# Designing a three-helix binder against shikimate kinase

The target was shikimate kinase from a member of the Cytophagales, an enzyme that phosphorylates shikimate on the route to aromatic amino acids. The binder was an 82-residue minibinder.

Target sequence: MKNIILVGMMSSGKTTLGKKLARALNYQFVDLDKLIEKDQGMEISSIFAQRGEAYFREVESRILKETASQKGIVLASGGGTPCFFDNMEVIKAMGISIFLDVPAGDLARRIENHGKDDRPILSGTTSLVDTLQARITDRLPYYTQADFTLKGEIDVSHLLEVLTPLL

Starting binder sequence: EEEFKRLLDKLERSYKELAELKKENPDFTLESFLDFLEVLDNLWEELEELFEEMSEELKDRFRRIMRKYFDLFEEFVKREEQ

Computed backbone of the complex, before any changes:
Amino acid sequence: MKNIILVGMMSSGKTTLGKKLARALNYQFVDLDKLIEKDQGMEISSIFAQRGEAYFREVESRILKETASQKGIVLASGGGTPCFFDNMEVIKAMGISIFLDVPAGDLARRIENHGKDDRPILSGTTSLVDTLQARITDRLPYYTQADFTLKGEIDVSHLLEVLTPLL
Amino acid sequence: EEEFKRLLDKLERSYKELAELKKENPDFTLESFLDFLEVLDNLWEELEELFEEMSEELKDRFRRIMRKYFDLFEEFVKREEQ
Repeated sequence: MKNIILVGMMSSGKTTLGKKLARALNYQFVDLDKLIEKDQGMEISSIFAQRGEAYFREVESRILKETASQKGIVLASGGGTPCFFDNMEVIKAMGISIFLDVPAGDLARRIENHGKDDRPILSGTTSLVDTLQARITDRLPYYTQADFTLKGEIDVSHLLEVLTPLL
Repeated sequence: EEEFKRLLDKLERSYKELAELKKENPDFTLESFLDFLEVLDNLWEELEELFEEMSEELKDRFRRIMRKYFDLFEEFVKREEQ
């Protein structure tokens, strides 16, 4: 049973798709950030605040590698996970990797709509889109190493038809 | 539900930590801020999944917390532009 690993920017839907895939395949859904919290006994935000980013990235890489021996999981990686150390190589070796390619504009809309009713942040929206686009551009050399790239709206049933022969 | 309130408590605690980081660290950049927000992605997704079924009181609490995060984002953007 090969693993499935989801990569992509924040708000790309890795957790939502990952849970749907895991349920359909009778796989275990695994969230890398939750594993890191369990290992450290701390909330993710506290790890960043108290130990810093460099420490977080080292823990992230270690937990990813420890997870790589599992079978039959759908793993949702963090947005930055593929871009540090040899993590993308580990991801590619773990199983079938899938990049959820969501345009910066769509990501910004998803982020702005978290719980917001109608308060447009138009000036912030432009800055957010530009900021997200810059991050996507920097990360694309890592994300595009995935076995598959998904663009647009995902039909889970169709995705399963493509994946099932490869598992 | 009770899960939504628990998640909101986490989101609010994370905001306080982030605000303290900004205050204490002149070198805390927009990039660092975005990295911090990125690790909260699962929390936001869980809150969004539950949002429509919540009371207006809880929805308003979520909106207020998110406004604080966006205000901080805008502060970092302005700082980077200078």

Structures and outcomes alike were computed, not measured: a prediction model built each complex, and its own judgement of the interface ranked the variants. Whether any of these designs binds in reality is unknown.

The site on the target combined several surfaces. One was a loop and helix start running from Met9 to Lys19, with Lys14 and Lys19 supplying positive charge. Beside it lay a patch around Ile44, Ser45, Phe48 and Ala49, bordered by Glu43 and Glu53. Arg135 and Arg139 formed a basic area, and a further stretch ran from Ile111 through His114 to Arg119.

The binder met this site with three helices. Helix 1 used Lys10, Arg13, Ser14, Glu17 and Leu21 around target Glu43, Ser45, Ser46 and Ala49. Helix 2 ran through the middle: its Asp35 and Glu38 paired with target arginines, Val39 packed among Ile44, Phe48 and Phe56, and Glu45 reached Thr15 and Thr16. Helix 3 placed Phe62, Arg63, Met66, Phe70 and Phe73 along the target from His114 to Ser127 and Leu128.

In each trial, changes were made to the best design so far, called here the parent sequence.

## Trial 1: Leu34Met

The change was Leu34Met, in helix 2. It ranked better than the starting design and became the parent sequence. Leu34 had packed on target Thr131 and Arg135, and Met34 packed on the same two residues. Both side chains are hydrophobic, but methionine is longer and more flexible, so it may have settled better against that mixed surface. The contacts themselves did not show why the ranking rose.

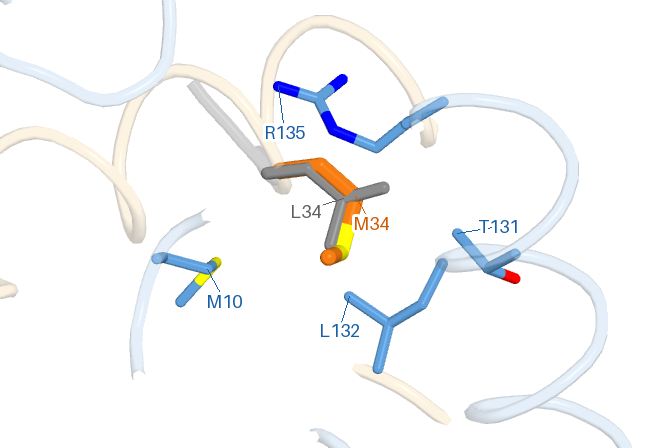
Close-up of Leu34Met, with the old side chain in gray, the new one in orange, and target residues Met10, Thr131, Leu132 and Arg135 in blue. These views use one predicted model apiece and draw its polar contacts as dashes; the text goes by what most predictions agree on, which may be fewer bonds.

## Trial 2: Glu46Arg/Phe51Leu/Arg63Asp

The changes were Glu46Arg and Phe51Leu in helix 2, and Arg63Asp in helix 3. Together they were predicted to be tolerated, with no real gain or loss, so the parent sequence stayed as it was. Glu46 had paired with target Lys34; Arg46 gave that up and sat near Lys19, positive beside positive. The binder's Glu49 also lost its salt bridge with Lys19. Leu51 packed on target His114, where Phe51 had made only slight contact with Lys116. Position 63 touched the target lightly before and after. The new packing may have offset the poorer charge match, though the trial could not separate the three.

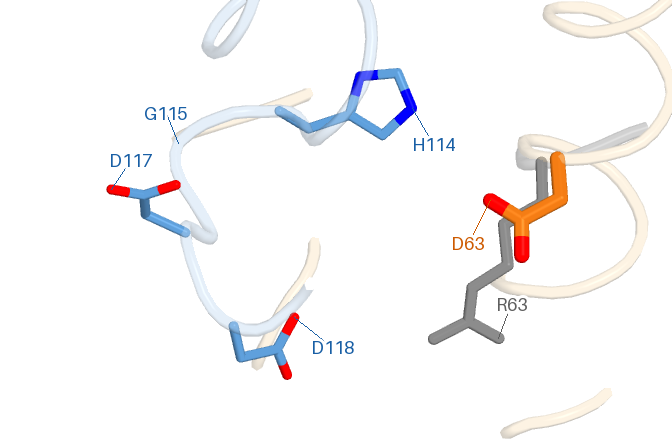
Close-up of Arg63Asp beside target residues His114, Gly115, Asp117 and Asp118.

## Trial 3: Val39His/Phe51His

Both changes, Val39His and Phe51His, lay in helix 2. The calculation favored neither the pair nor the parent sequence, which was kept. Val39 had packed on target Ile44, Phe48 and Phe56. His39 held those contacts and added a hydrogen bond to Asp33, while His51 packed on Gly115. Elsewhere, binder Lys10 gained a salt bridge with Glu37, but Asp35 lost its packing on Phe48 and Phe70 lost its packing on Ile111. Histidine is both aromatic and polar, which may be why it could keep the greasy contacts while reaching an acid.

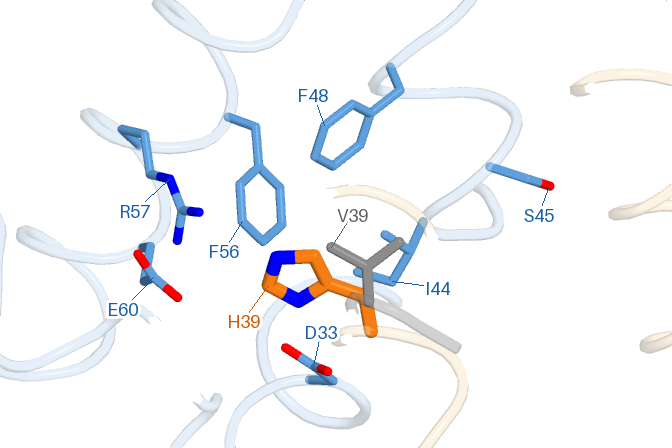
Close-up of Val39His with target residues Asp33, Ile44, Ser45, Phe48, Phe56, Arg57 and Glu60.

## Trial 4: Glu31Arg/Glu45Asp

Here Glu31Arg and Glu45Asp were made together in helix 2. They ranked level with the parent sequence and were not carried forward. Glu31 had formed a salt bridge with target Arg135; with its charge reversed, Arg31 paired with Glu53 instead. Glu45 had bonded to the Thr15 side chain and to the backbone of Gly13, Thr15 and Thr16. Asp45 kept only the side-chain bond and packing at Thr15. Its shorter side chain probably accounts for the lost reach. The new salt bridge may have compensated, but the pair was never split.

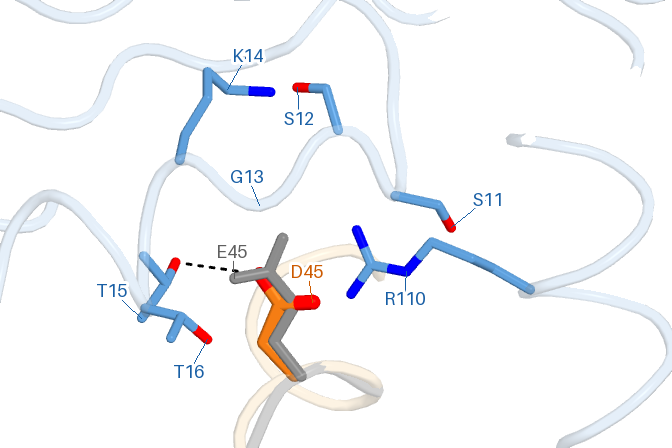
Close-up of Glu45Asp with target residues Ser11, Ser12, Gly13, Lys14, Thr15, Thr16 and Arg110.

## Trial 5: Arg13Lys/Asp35Ser/Glu74Asp

This trial joined Arg13Lys in helix 1, Asp35Ser in helix 2 and Glu74Asp in helix 3. The set was predicted to be tolerated, and the parent sequence did not change. Lys13 preserved the salt bridge with target Glu43, as expected when one positive side chain replaces another. Asp35 had paired with Arg135 while lying close to the like-charged Glu53. Ser35 lost the salt bridge, kept its packing on Phe48 and formed a hydrogen bond to Glu53. Asp74 made no steady contact, and Glu74 had made little. Relief from the Glu53 repulsion may have helped balance the lost ion pair.

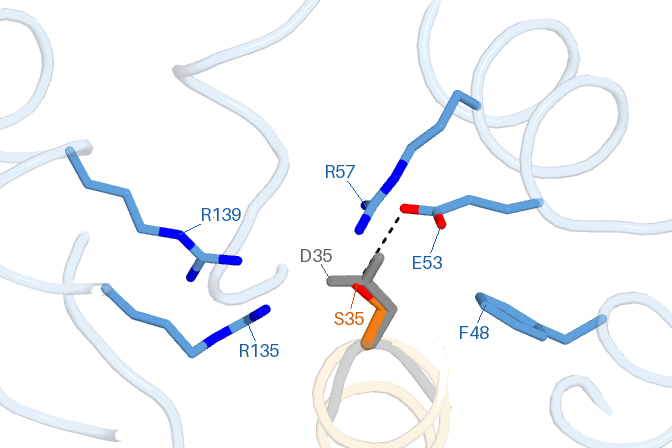
Close-up of Asp35Ser with target residues Phe48, Glu53, Arg57, Arg135 and Arg139.

## Trial 6: Asn42Ser/Arg63His/Phe70Leu

The changes were Asn42Ser in helix 2, with Arg63His and Phe70Leu in helix 3. The combination was predicted to bind better, and all three passed into the parent sequence. Ser42 kept the hydrogen bond to target Asp31 but lost the one to Thr15. His63 packed on His114 and bonded to its backbone, where Arg63 had only grazed Gly115 and Asp117. Leu70 gave up Ile111 and Leu122, keeping Glu112 and adding Gly115. The firmer contact at His114 is a plausible source of the gain, but no variant isolated it.

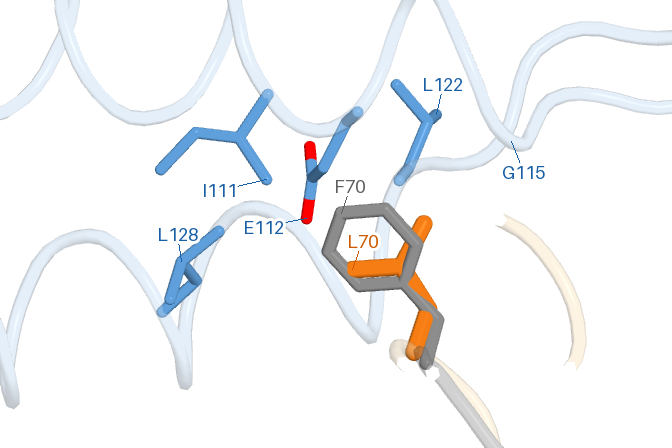
Close-up of Phe70Leu with target residues Ile111, Glu112, Gly115, Leu122 and Leu128.

## Trial 7: Glu17Leu/Leu18Ala

Two neighbors in helix 1 were changed, Glu17Leu and Leu18Ala. The calculation favored the pair, which joined the parent sequence. Glu17 had hydrogen-bonded to target Ser45 and Ser46 and packed on Ser46 and Ala49. Leu17 lost those bonds but packed on all three residues. Position 18 had no steady target contact in either form. An uncharged, hydrophobic side chain may suit the surface beside Ala49 better than a glutamate, although any share owed to Ala18 remained unknown.

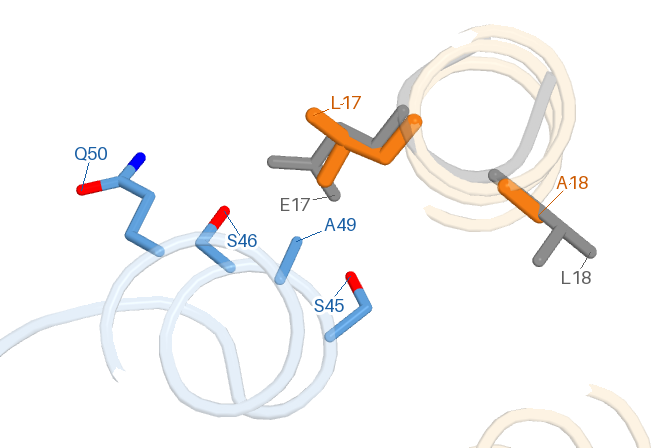
Close-up of Glu17Leu and Leu18Ala with target residues Ser45, Ser46, Ala49 and Gln50.

## Trial 8: Leu40Ile/Trp44Phe/Arg67Lys

Leu40Ile and Trp44Phe fell in helix 2, and Arg67Lys in helix 3. The three together ranked about the same as the parent sequence, which was retained. Ile40 packed on target Ser45, which Leu40 had hardly reached. Phe44, smaller than tryptophan, lost the packing on Met10. Lys67 packed on Asp117, but nearby His63 lost its bond to the backbone of His114. These small gains and losses may have cancelled.

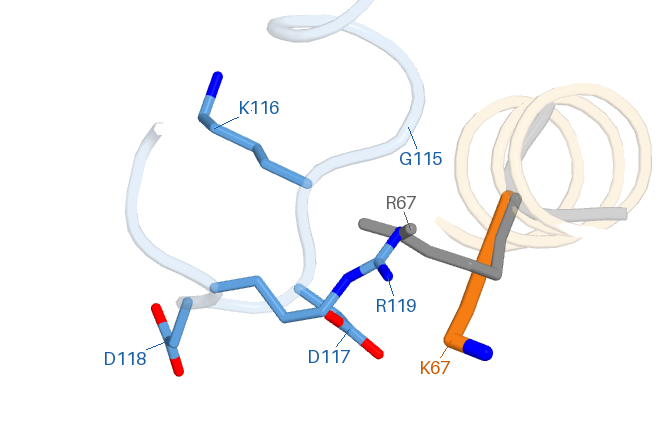
Close-up of Arg67Lys with target residues Gly115, Lys116, Asp117, Asp118 and Arg119.

## Trial 9: Lys10Ser/Leu43Ile

Lys10Ser in helix 1 was paired with Leu43Ile in helix 2. Both were predicted to be tolerated together, and the parent sequence stood. Lys10 had packed on target Glu43; Ser10 made a hydrogen bond to it instead. Position 43 had no steady target contact before or after. A small polar group could still satisfy the glutamate, which may be why losing the lysine cost little.

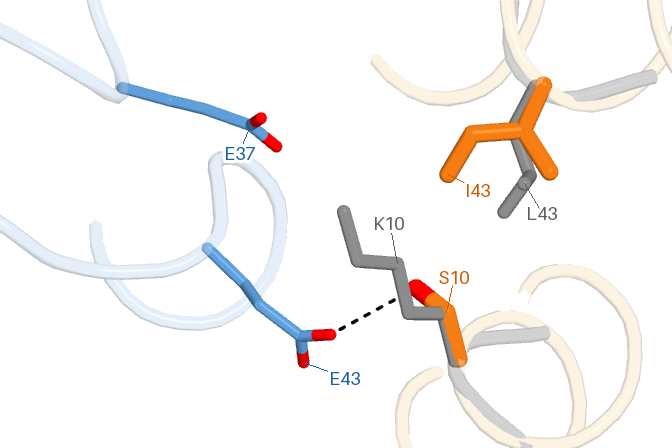
Close-up of Lys10Ser and Leu43Ile with target residues Glu37 and Glu43.

## Trial 10: Asp41Met/Glu46Ile

Asp41Met and Glu46Ile replaced two acids in helix 2. The pair was predicted to destabilize the complex, and the parent sequence was kept. Asp41 had formed a salt bridge with target Lys14, bonded to the backbone of Ser11 and packed on Met10. Met41 retained only packing, on Met10 and Ser11. Glu46 had paired with Lys34, whereas Ile46 made only a faint contact with Lys19. Hydrophobic side chains cannot replace such polar and charged contacts, which probably explains the decline, but the two losses were not separated.

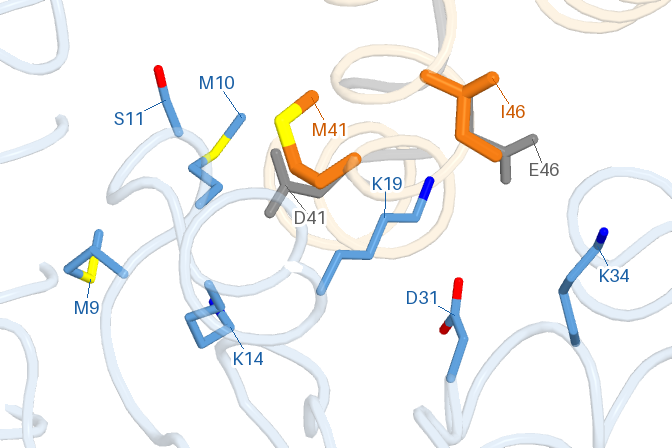
Close-up of Asp41Met and Glu46Ile with target residues Met9, Met10, Ser11, Lys14, Lys19, Asp31 and Lys34.

## Trial 11: Asp35Ser

Asp35Ser, seen earlier in company, was now made alone in helix 2. It was again predicted to be tolerated, leaving the parent sequence unchanged. Asp35 had salt bridges with target Arg135 and Arg139 and an unfavorable neighbor in Glu53. Ser35 lost both ion pairs but hydrogen-bonded to Glu53 and Arg135, and still packed on Phe48. Serine's neutral polarity may suit a spot where acid and base lie side by side.

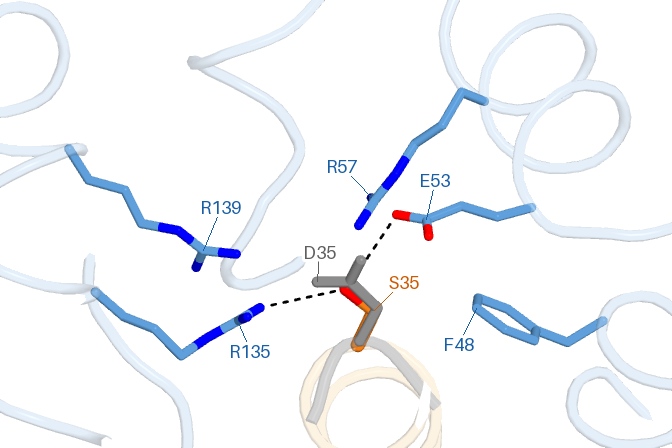
Close-up of the single change Asp35Ser with target residues Phe48, Glu53, Arg57, Arg135 and Arg139.

## Trial 12: Leu17Ser/Asp35Glu/Asp41Asn

Leu17Ser in helix 1 was combined with Asp35Glu and Asp41Asn in helix 2. The combination was predicted to be damaging and was dropped. Ser17 lost all the packing that Leu17 had made on target Ser45, Ser46 and Ala49. Glu35 kept the contacts of Asp35 and added a salt bridge with Arg57. Asn41 still packed on Met10 and bonded to the backbone of Ser11, but its neutral side chain could not keep the salt bridge with Lys14. The lost packing at 17 and lost charge at 41 are both reasonable suspects.

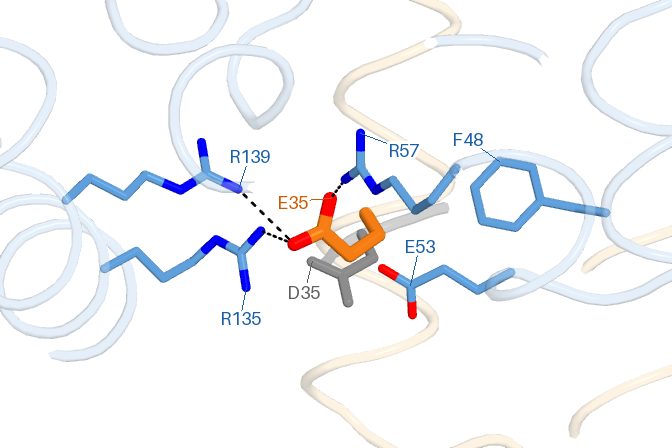
Close-up of Asp35Glu with target residues Phe48, Glu53, Arg57, Arg135 and Arg139.

## Trial 13: Glu31Asp/Glu45Ile

Glu31Asp and Glu45Ile were both in helix 2. They ranked level with the parent sequence, which was not replaced. Asp31 held the salt bridge with target Arg135. Ile45 packed on Thr15 but lost the hydrogen bonds that Glu45 had made to Thr16 and to the backbone of Lys14, Thr15 and Thr16. Asp35 gained a salt bridge with Arg57, while Asp41 lost its own with Lys14. The contacts did not clearly explain why so many lost bonds cost so little.

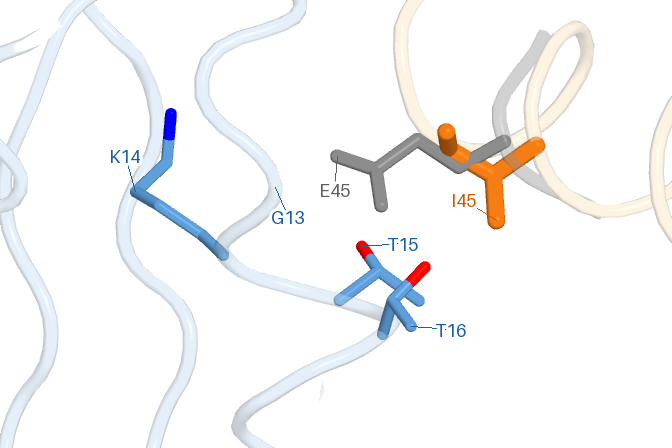
Close-up of Glu45Ile with target residues Gly13, Lys14, Thr15 and Thr16.

## Trial 14: Trp44Ile/Phe73Tyr

Trp44Ile in helix 2 was joined by Phe73Tyr in helix 3. The pair was predicted to be advantageous and entered the parent sequence. Trp44 had packed on target Met10; Ile44 made only light contact with His114. Phe73 had packed on Ser127, Leu128 and Thr131. Tyr73 kept all of that and added hydrogen bonds to the side chains of Ser127 and Thr131 and to the backbone of Ser127 and Leu128. Tyrosine keeps the aromatic ring and adds a hydroxyl, a likely reason for the gain, though Ile44 came with it.

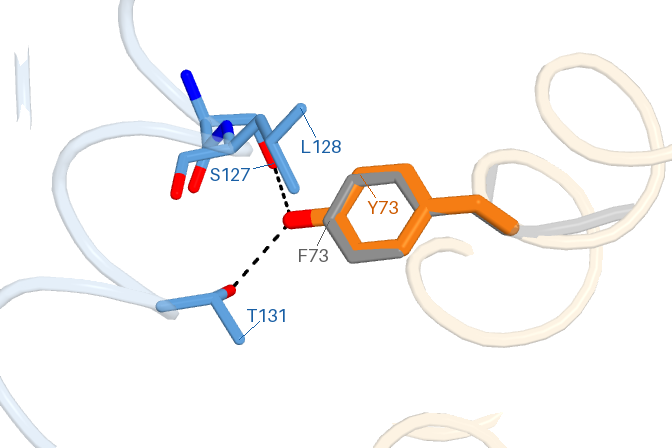
Close-up of Phe73Tyr with target residues Ser127, Leu128 and Thr131.

## Trial 15: Asp9Glu/Glu31Asp

Asp9Glu in helix 1 and Glu31Asp in helix 2 each exchanged one acid for another. The calculation saw no meaningful difference, so the parent sequence remained. Position 9 had no steady target contact in either form. Asp31 kept the salt bridge with target Arg135, as Glu31 had. Conserving the negative charge was probably enough there.

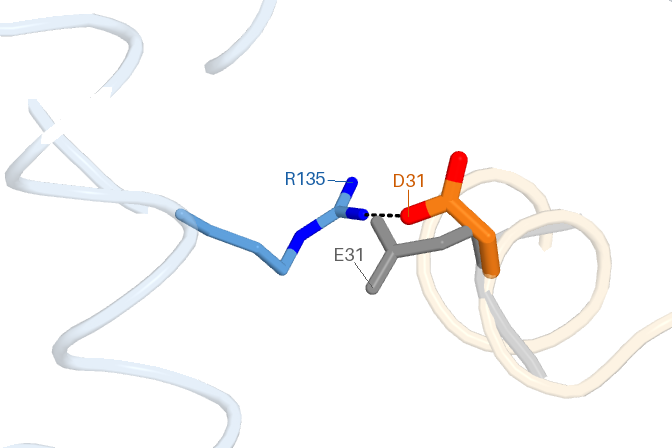
Close-up of Glu31Asp with target residue Arg135.

## Trial 16: Lys10Arg/Asp35Ser/Glu46Asn

Lys10Arg in helix 1 was made with Asp35Ser and Glu46Asn in helix 2. The trio was predicted to be tolerated, and the parent sequence held its place. Arg10 paired with both Glu37 and Glu43 on the target, where Lys10 had paired with Glu37 and packed on Glu43. Ser35 again exchanged salt bridges for hydrogen bonds to Glu53 and Arg135. Asn46 lost the Lys34 salt bridge and bonded to Lys19. Binder Glu38 also lost its bond to the backbone of Gly80. The added ion pair may have offset part of these losses.

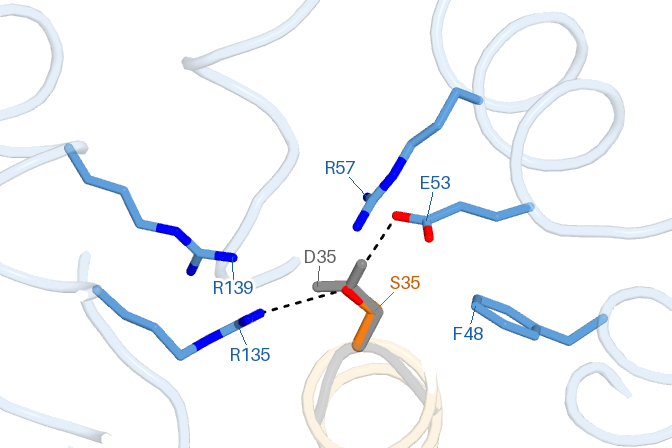
Close-up of Asp35Ser in this combination, with target residues Phe48, Glu53, Arg57, Arg135 and Arg139.

## Trial 17: Glu46Asn

Glu46Asn was tested alone in helix 2. It ranked about the same, and the parent sequence was unchanged. Glu46 had a salt bridge with target Lys34 but also lay near the like-charged Asp31. Asn46 lost the first, escaped the second and hydrogen-bonded to Lys19. That exchange may explain the even result.

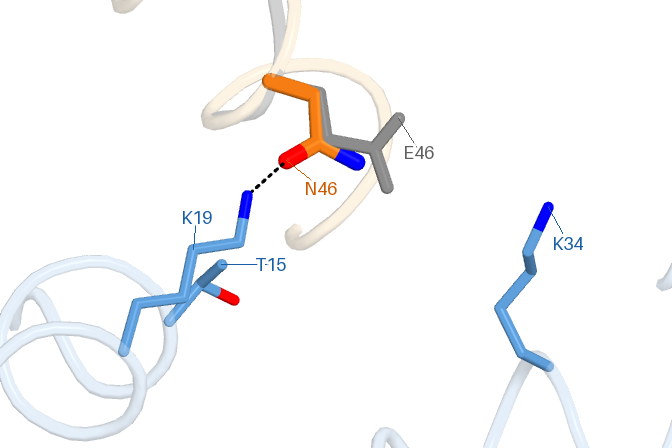
Close-up of the single change Glu46Asn with target residues Thr15, Lys19 and Lys34.

## Trial 18: Glu46Asn/Glu74Asp

Glu46Asn in helix 2 was now combined with Glu74Asp in helix 3. This pair, too, was predicted to be tolerated, and it did not displace the parent sequence. Asn46 repeated its exchange of Lys34 for Lys19. Asp74 kept the salt bridge with target Arg119 but came near Asp117, another negative charge. Retaining the Arg119 pair may have been enough to hold the ranking.

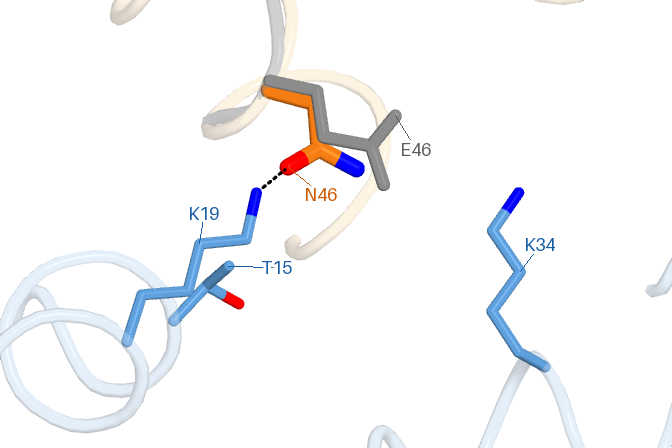
Close-up of Glu46Asn, made alongside Glu74Asp, with target residues Thr15, Lys19 and Lys34.

## The final design and what this target wants

The best design was the parent sequence left by trial 14. It carried Glu17Leu, Leu18Ala, Leu34Met, Asn42Ser, Trp44Ile, Arg63His, Phe70Leu and Phe73Tyr, and it ranked far better than the starting design, with a confidently predicted interface.

Final binder sequence: EEEFKRLLDKLERSYKLAAELKKENPDFTLESFMDFLEVLDSLIEELEELFEEMSEELKDRFHRIMRKYLDLYEEFVKREEQ

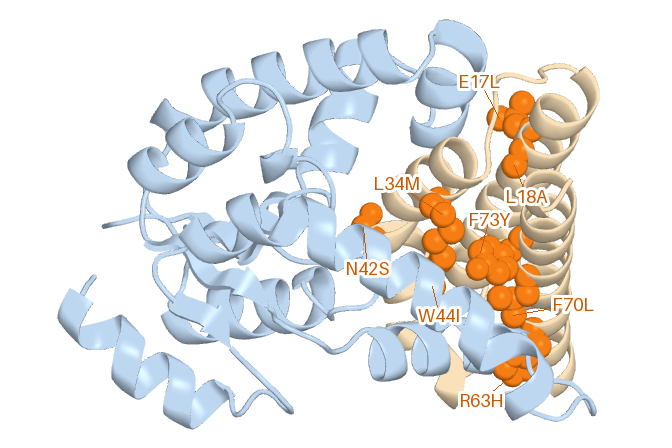
The whole final complex, with the target in pale blue, the binder in pale orange, and the side chains that differ from the starting design as orange spheres.

The predictions favor a hydrophobic side chain at binder position 17, against target Ser45, Ser46 and Ala49. Leucine arrived in a winning pair, and serine appeared in a losing trio, so the evidence is consistent but not isolated. At position 34, methionine is the clearest single preference, since it was tested alone.

At position 73, an aromatic ring with a hydroxyl looks best suited to Ser127, Leu128 and Thr131, with the caution that Trp44Ile came along. Histidine at 63 and leucine at 70 belong to a favored trio near His114 and Glu112, as does serine at 42, which keeps a hydrogen bond to Asp31.

Position 41 is best left as aspartate, facing Lys14 and the backbone of Ser11. Both trials that replaced it were predicted to be worse, although each contained other changes, and the Lys14 salt bridge also vanished in two tolerated trials. At 46, a polar side chain is the safer choice: asparagine was tolerated alone, while isoleucine appeared only in a losing pair.

Other positions allow more freedom. Serine can replace aspartate at 35, beside both Glu53 and the arginines. An acid at 31 suits Arg135, and a basic residue at 13 suits Glu43. Position 10 accepted lysine, arginine or serine near Glu43, and 45 tolerated even isoleucine in combination.

What to avoid, on these predictions, is stripping the packing from position 17 or putting greasy side chains at 41 and 46 together, where the target offers lysines and exposed backbone.